The target is a serine/threonine protein phosphatase from Actinomycetes: MSAPPPEGLPDPEDVFDHLRREDGEHVGYIEMSADGRFIPYDRLWVRRSEAMELDEAEAVLDAIGLRLLAEDWLLEEDDLQTGEASWTRVRIREIHRDRVIVARAMEDLSATNIAKSVDLIGAIELPLPTTRLRSAS

The starting binder is a nanobody: DVQLQASGGGSVQAGGSLRLSCVASQNNLANNIMGWYRQVPGSQRERVALIGKKKSWLAGSVEGRFTISRDNAKNSIYLQMNNLKPEDSAVYYCRALGGRSYWGQGTQVTVSS

Computed backbone of the complex, before any changes:
């Protein structure tokens, strides 16, 4: 018998990228299980459903699309004064297979929309999968 | 994007064997899950076998009789079909999953009783 699978991630040898049919964008990953069913993962490697038929898994990922890039997220950071977790609003700037780059979300500044924001230079790289990001909604 | 060419079909008596081959026109199959499907006229295509790098899957109706294998150096997959039954008669197609792929032309398998 083979060893148990790695924590939280499928064996990369049984996974393929799913490209959305409309525009060819890489919207997630699909794992083939031993029983011929398929498990969809989004670009953050979050499992999005139980094992299902291939067309269904593709549809799940197509519906999610790249909304991850348009959403606000909460990044877990340590509060050094209290030792409790604090959550900072961030936006995803880049997603790679093994990491994600986030930056502090900048509220729309009505008086300075054309000015570059200094607060966005503090990008943070997180390995994937991560437990430090959660949806802000 | 990937053209797939299936071959190896033919006519055989029940209990016989055939081996199907599928070769891709491009050399990027090593990272794809590949598969065989079949279709009887008037029906939808059904999944027969899939193969990734380490895992394979066979439909219950062919388990124990068919074997799927892969040769990445030749950009090819194979379906060994043993102990064939008349209900295995169909057009067989191969497909690469994960990228854009075409169904290509299939290869006819006919099993007489």
């Amino acid at each position: 018998m083979s060893a148990p699978p790695p924590e939280g991630l499928p064996d990369p040898e049984d996974v393929f990228d799913h490209l959305r049919r409309e525009d060819g964008e890489h919207v997630g990953y699909i794992e083939m299980s031993a029983d011929g069913r398929f498990i969809p993962y989004d670009r953050l490697w979050v499992r999005r459903s139980e094992a299902m038929e291939l067309d269904e898994a593709e549809a799940v990922l197509d519906a999610i699309g790249l909304r991850l890039l348009a959403e606000d997220w909460l990044l877990e950071e340590d509060d050094l004064q209290t030792g409790e977790a604090s959550w900072t609003r961030v936006r995803i700037r880049e997603i790679h297979r093994d990491r994600v780059i986030v930056a502090r979300a900048m509220e729309d500044l009505s008086a300075t929309n054309i000015a570059k924001s200094v607060d966005l230079i503090g990008a943070i790289e997180l390995p994937l999968p991560t437990t430090r990001l959660r949806s802000a909604s | 994007d990937v053209q797939l060419q299936a071959s190896g079909g033919g006519s055989v008596q029940a209990g016989g064997s055939l081996r199907l081959s599928c070769v891709a026109s491009q050399n990027n199959l090593a990272n794809n899950i590949m598969g065989w499907y079949r279709q009887v006229p008037g029906s939808q295509r059904e999944r027969v076998a899939l193969i990734g790098k380490k895992k394979s899957w066979l439909a219950g109706s062919v388990e124990g009789r068919f074997t799927i294998s892969r040769d990445n150096a030749k950009n090819s997959i194979y379906l060994q079909m043993n102990n064939l039954k008349p209900e295995d008669s169909a057009v067989y197609y191969c497909r690469a999953l994960g990228g854009r792929s075409y169904w290509g032309q299939g290869t006819q398998v006919t099993v007489s009783s």

The site centres on a hydrophobic patch formed by target strand residues F16, M32 and F38 and helix residue L54, bordered by acidic residues and R21. Binder I33, L50 and L97 cover the patch. Around it, binder R47 pairs with target E53, binder K55 with target D14 and E31, and binder W57 lies against target D35 and G36.

Numbering is sequential along each chain, not by an antibody scheme. All structures and binding effects here are computed, with none measured.

## Variant 1: I33Q, I51M

In CDR1, I33 rests on target F16 and M32, while I51 in CDR2 only grazes M32. With both substitutions, predicted binding is about the same, and the starting design remains the incumbent. Q33 keeps only F16, and M51 makes no steady contact, suggesting some tolerance at these positions.

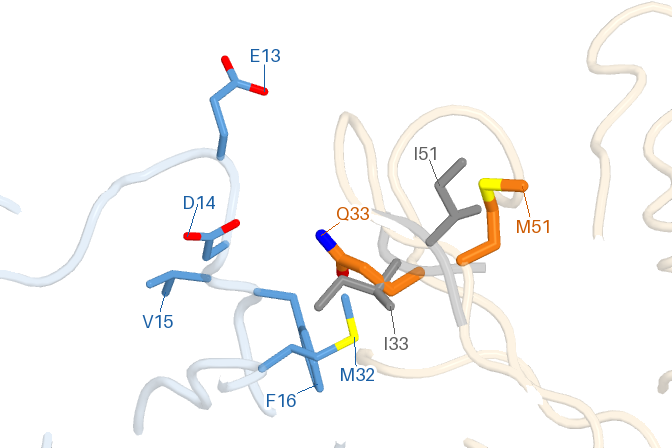
I33Q and I51M near target F16 and M32, with old side chains gray, new ones orange and target residues blue. Dashes in these pictures mark polar contacts in a single prediction; the text goes by what most predictions agree on, which may be fewer bonds.

## Variant 2: R100Y

R100 in CDR3 hydrogen-bonds to the backbone of target R21. The tyrosine variant is predicted to bind more tightly and becomes the incumbent. Y100 lies against target L19 and R21, and binder G99 gains backbone hydrogen bonds with target D17 and L19. A neutral ring probably suits this leucine and arginine surface better than another positive charge.

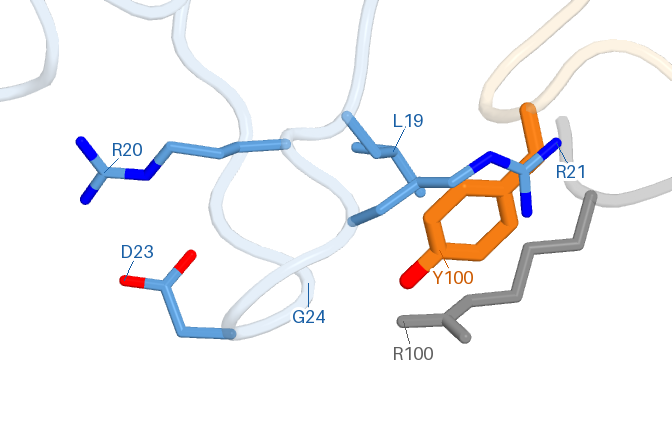
R100Y beside target L19, R20 and R21.

## Variant 3: G52S, L97V

Binder G52 brushes target E13 and M32, and binder L97 sits on target F16, F38 and L54. The variant is predicted to bind more tightly, so both substitutions carry forward. S52 remains peripheral, V97 gives up F38, and binder R95 gains a salt bridge with target E58. The smaller valine may let CDR3 settle against the helix, but neither substitution is tested alone.

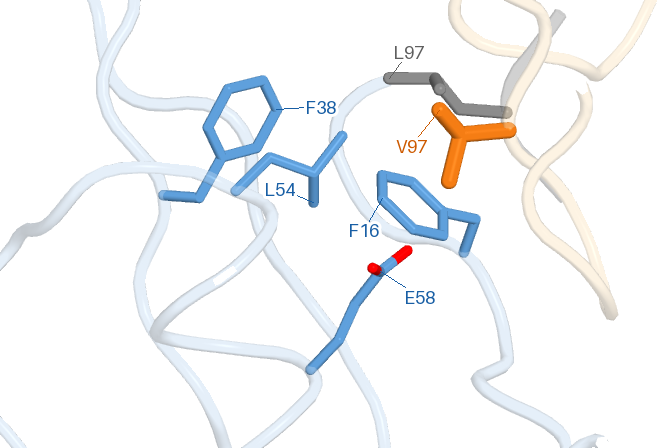
L97V among target F16, F38, L54 and E58.

## Variant 4: G98L, S101N

Binder G98 skims target F16 and D17, while the backbone of binder S101 hydrogen-bonds to target R21. This pair is predicted to bind much more weakly than the incumbent. N101 bonds to target E58, but L98 finds no steady partner. Binder R95 loses target E58, binder V97 loses target L54, and binder G99 loses target D17, so the added bulk may unseat CDR3.

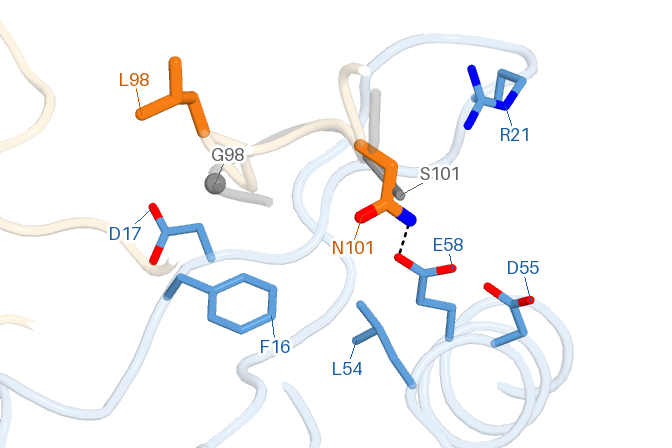
G98L and S101N with target F16, D17, R21 and E58.

## Variant 5: L50V, R95F, G99R, Y100W

Binder L50 covers target M32, G36 and F38, and R95 touches target L54 while pairing with D55 and E58. Binder G99 and Y100 line the target's D17 to G24 stretch. Predicted binding is essentially unchanged, and the incumbent stays.

V50 keeps only M32, F95 meets target F38 and L54, R99 retains the L19 backbone bond, and W100 reaches target R20. Binder Y37 adds hydrogen bonds to target E53 and L54. These gains may offset the lost salt bridges.

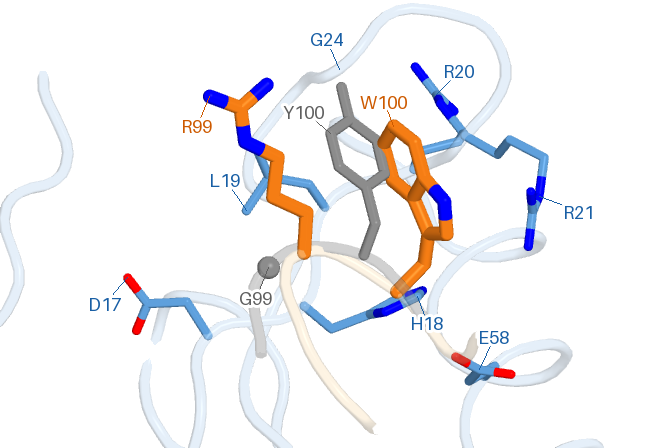
G99R and Y100W along target D17 to R21.

## Variant 6: Y100N

Binder Y100 lies across target L19, R21 and G24. With asparagine there, the nanobody is predicted to bind much more weakly. N100 hardly reaches L19, and binder S101 loses its bond to R21. This single substitution suggests that the ring's packing matters and that a small amide cannot replace it.

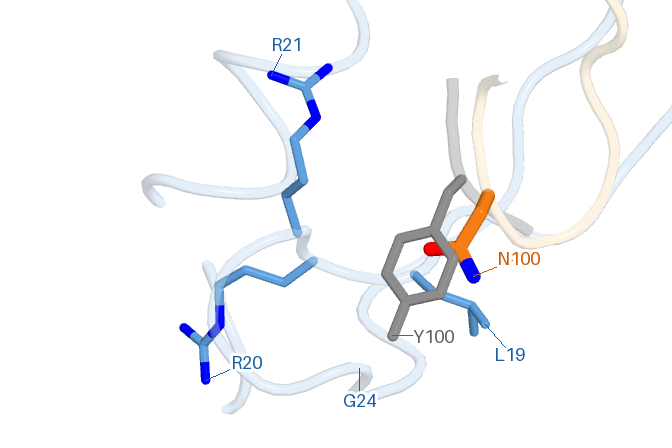
Y100N beside target L19, R21 and G24.

## Variant 7: Y100W

Tryptophan replaces the same tyrosine over target L19, R21 and G24. The variant is predicted to bind more weakly than the incumbent. W100 keeps all three contacts and adds target R20, so the contacts do not explain the loss. The larger ring may fit less comfortably.

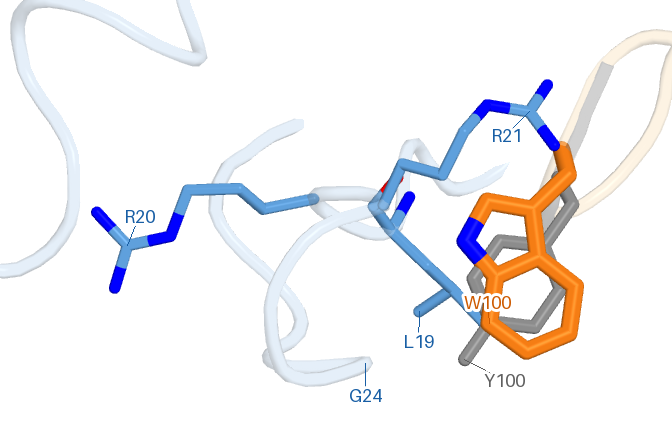
Y100W with target L19, R20, R21 and G24.

## Variant 8: K54N, G99N, Y100W, S101T

Binder K54 leans on target E13, while G99, Y100 and S101 engage target D17, L19, R21 and G24. Together the substitutions give much weaker predicted binding. N54 gains a hydrogen bond to target D11, but N99 loses both backbone bonds, T101 loses the R21 bond, and binder R95 parts from target E58. Lost backbone pairing plausibly compounds the cost of W100.

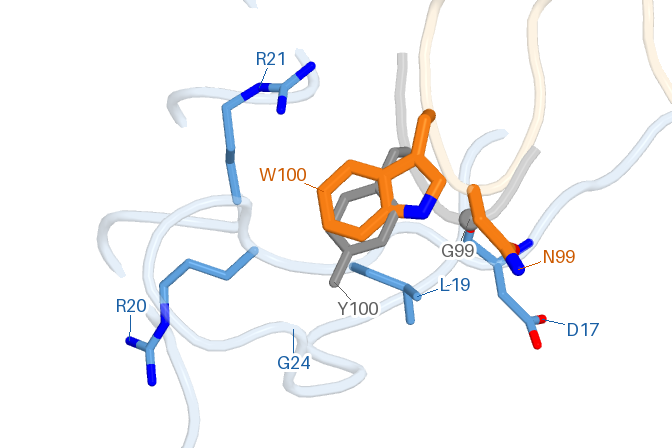
G99N and Y100W near target D17, L19 and R21.

## Variant 9: G98T, S101Y

Binder G98 lightly contacts target F16 and D17, and S101 bonds to target R21. The substituted nanobody is predicted to bind far more weakly. T98 meets F16 and Y101 hydrogen-bonds to target E58, but the pose shifts and binder R95 loses target L54, D55 and E58. As in variant 4, one or both positions seem short of room.

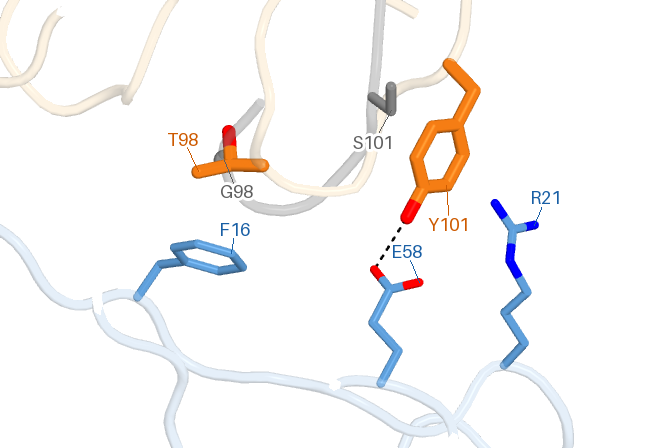
G98T and S101Y near target F16, R21 and E58, with the old binder laid onto the new pose.

## Variant 10: W57T, S101K

Binder W57 covers target D35 and G36 and hydrogen-bonds to the D35 backbone, while S101 holds target R21. Predicted binding is much weaker after this double substitution. The binder cannot be placed reliably, so no new contacts can be read. Losing the tryptophan's packing, crowding position 101, or both could be responsible.

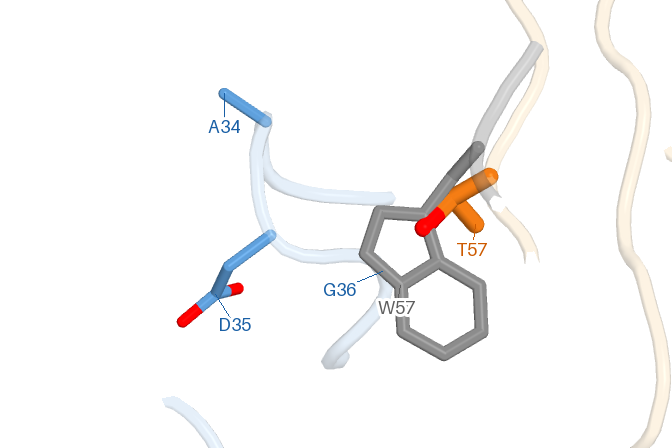
W57T beside target A34, D35 and G36.

## Variant 11: R95K, G99L

Binder R95 forms salt bridges with target D55 and E58, and G99 pairs with the target backbone at D17 and L19. This variant is predicted to bind much more weakly. Lysine preserves the charge, but the modelled complex is too uncertain to show what is lost or which substitution is responsible.

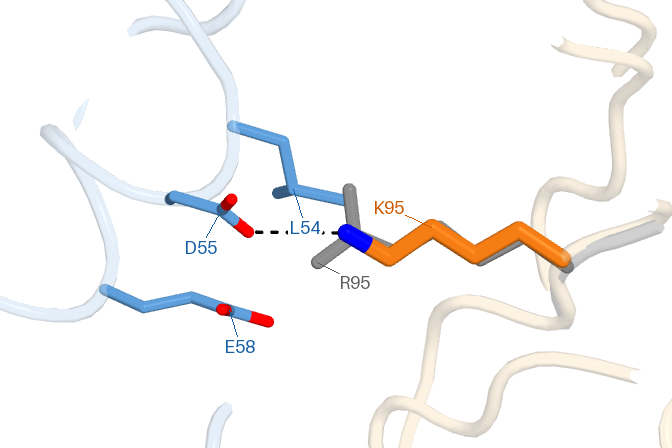
R95K near target L54, D55 and E58.

## Variant 12: L50I, R95M, G99I, Y100R

Binder L50 sits on the hydrophobic patch, R95 on the target helix, and G99 and Y100 beside target L19. The combination is predicted to bind more weakly. I50 touches only target M32, M95 forms no salt bridges, and I99 loses the backbone bonds. R100 puts a positive charge near target R21, a likely penalty given variant 2.

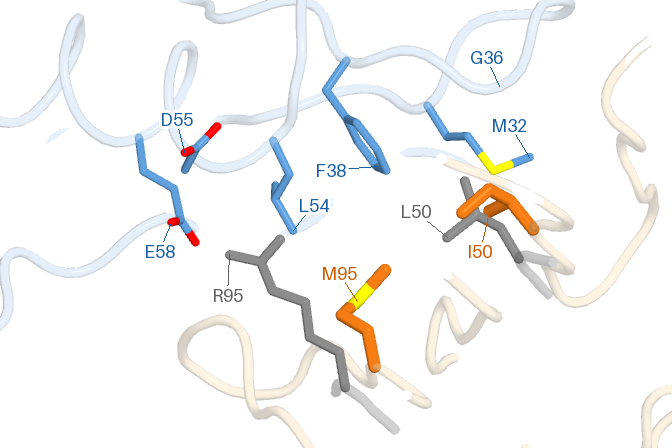
L50I and R95M with target M32, F38, L54 and E58.

## Variant 13: G99F

Binder G99 makes backbone hydrogen bonds with target D17 and L19. Phenylalanine leaves predicted binding about level, so the incumbent keeps glycine. F99 rests against both residues and retains the L19 bond, although binder R95 loses target E58. Position 99 can apparently accept bulk, perhaps because new packing compensates while the L19 pairing survives.

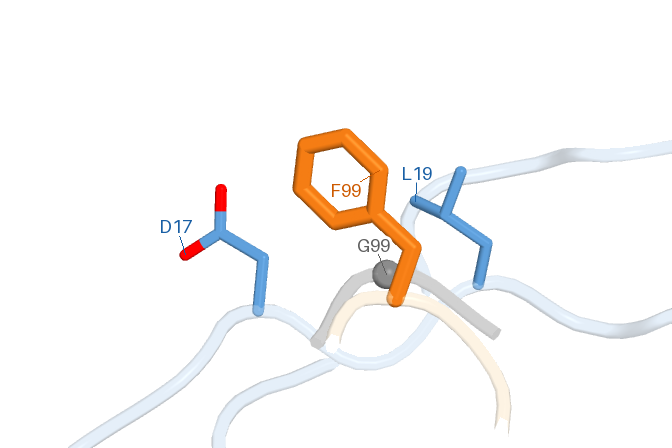
G99F against target D17 and L19.

## Variant 14: L50I, S52T, K53R, G99N

In CDR2, L50 covers target M32, G36 and F38, S52 grazes target E13, D14 and M32, and K53 leans on E13. Binder G99 bonds to target D17 and L19. The variant is predicted to bind more weakly.

I50 keeps its contacts, T52 meets M32, and R53 forms a salt bridge with E13. N99 loses the D17 bond and binder Y100 loses target G24, but variant 13 tolerates both losses, so the contacts leave this result unexplained.

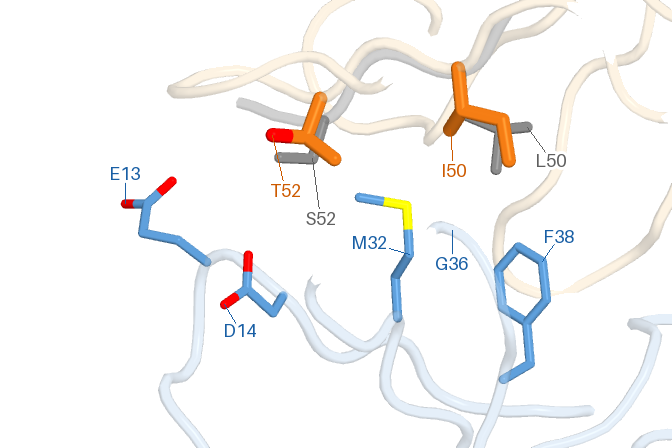
L50I and S52T near target E13, M32 and F38.

## Variant 15: I33L, K54R, R95V, Y100H

Binder I33 contacts target F16 and M32, K54 touches target E13, R95 pairs with target D55 and E58, and Y100 covers target L19, R21 and G24. This variant is predicted to bind more tightly and becomes the incumbent.

L33 now meets target F16 and F38, R54 stays on E13, and H100 both rests on and hydrogen-bonds to R21. Binder R47 gains packing with target G36 and R37, despite the latter's like charge. V95 gives up the salt bridges, and G99 loses its bond to target D17. The new contacts presumably outweigh these losses, though no single substitution can be credited.

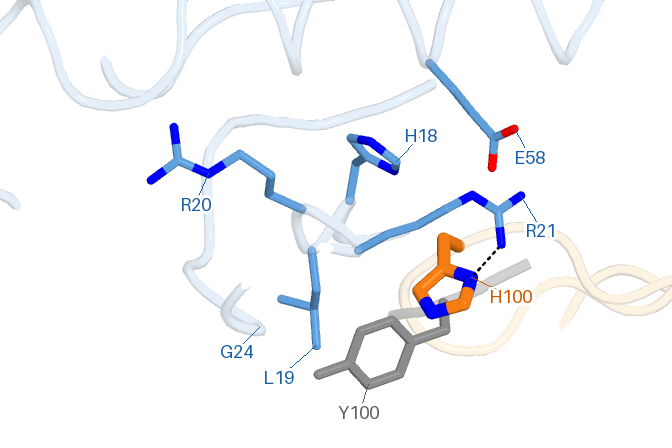
Y100H beside target H18, L19 and R21.

## Variant 16: L33F, S52G

Binder L33 sits on target F16 and F38, while S52 brushes target F16 and M32. Predicted binding hardly changes, and the incumbent stands. F33 trades F38 for M32, and G52 only grazes M32. The patch seems to accept several shapes at position 33.

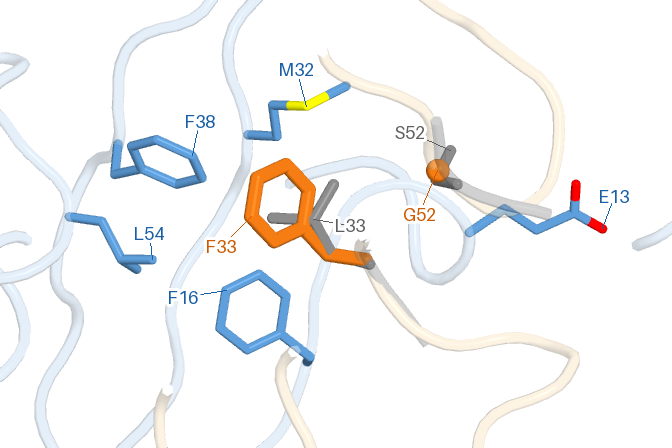
L33F and S52G with target F16, M32 and F38.

## The resulting design

Variant 15 is the best overall and is predicted to bind much more tightly than the start, with moderate confidence in its modelled interface. It carries I33L, G52S, K54R, R95V, L97V and R100H.

Its sequence is: DVQLQASGGGSVQAGGSLRLSCVASQNNLANNLMGWYRQVPGSQRERVALISKRKSWLAGSVEGRFTISRDNAKNSIYLQMNNLKPEDSAVYYCVAVGGHSYWGQGTQVTVSS

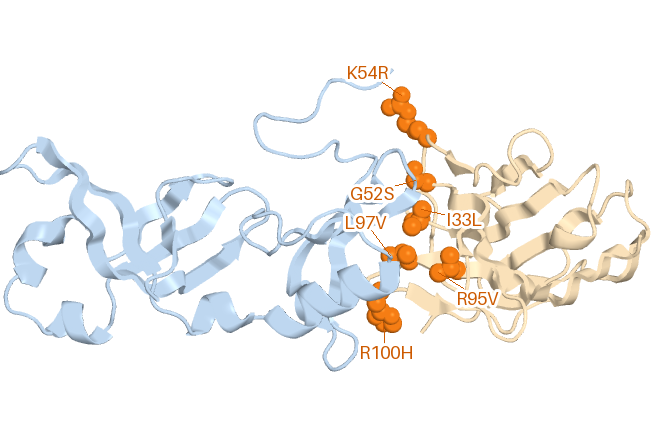
The final complex, with the target pale blue, the binder pale orange and side chains that differ from the start as orange spheres.

The predictions favor a CDR3 whose backbone pairs with target L19 at binder position 99, followed by a modest ring at 100 against target R21. Tyrosine has the direct evidence, while histidine is supported only in combination. They also favor keeping binder G98 and S101 small: every variant that enlarges either is predicted to bind much more weakly, although neither is changed alone.

Elsewhere, the favored design puts hydrophobic side chains at binder 33 and 50 over target F16, M32 and F38, and binder W57 on target D35 and G36. Positive binder residues R47 and K55, never varied, pair with target E53 and D14, whereas the salt bridges from binder 95 appear dispensable. The predictions argue against arginine, asparagine or tryptophan at binder 100, and against added CDR3 bulk that breaks the backbone bonds to target L19 and R21.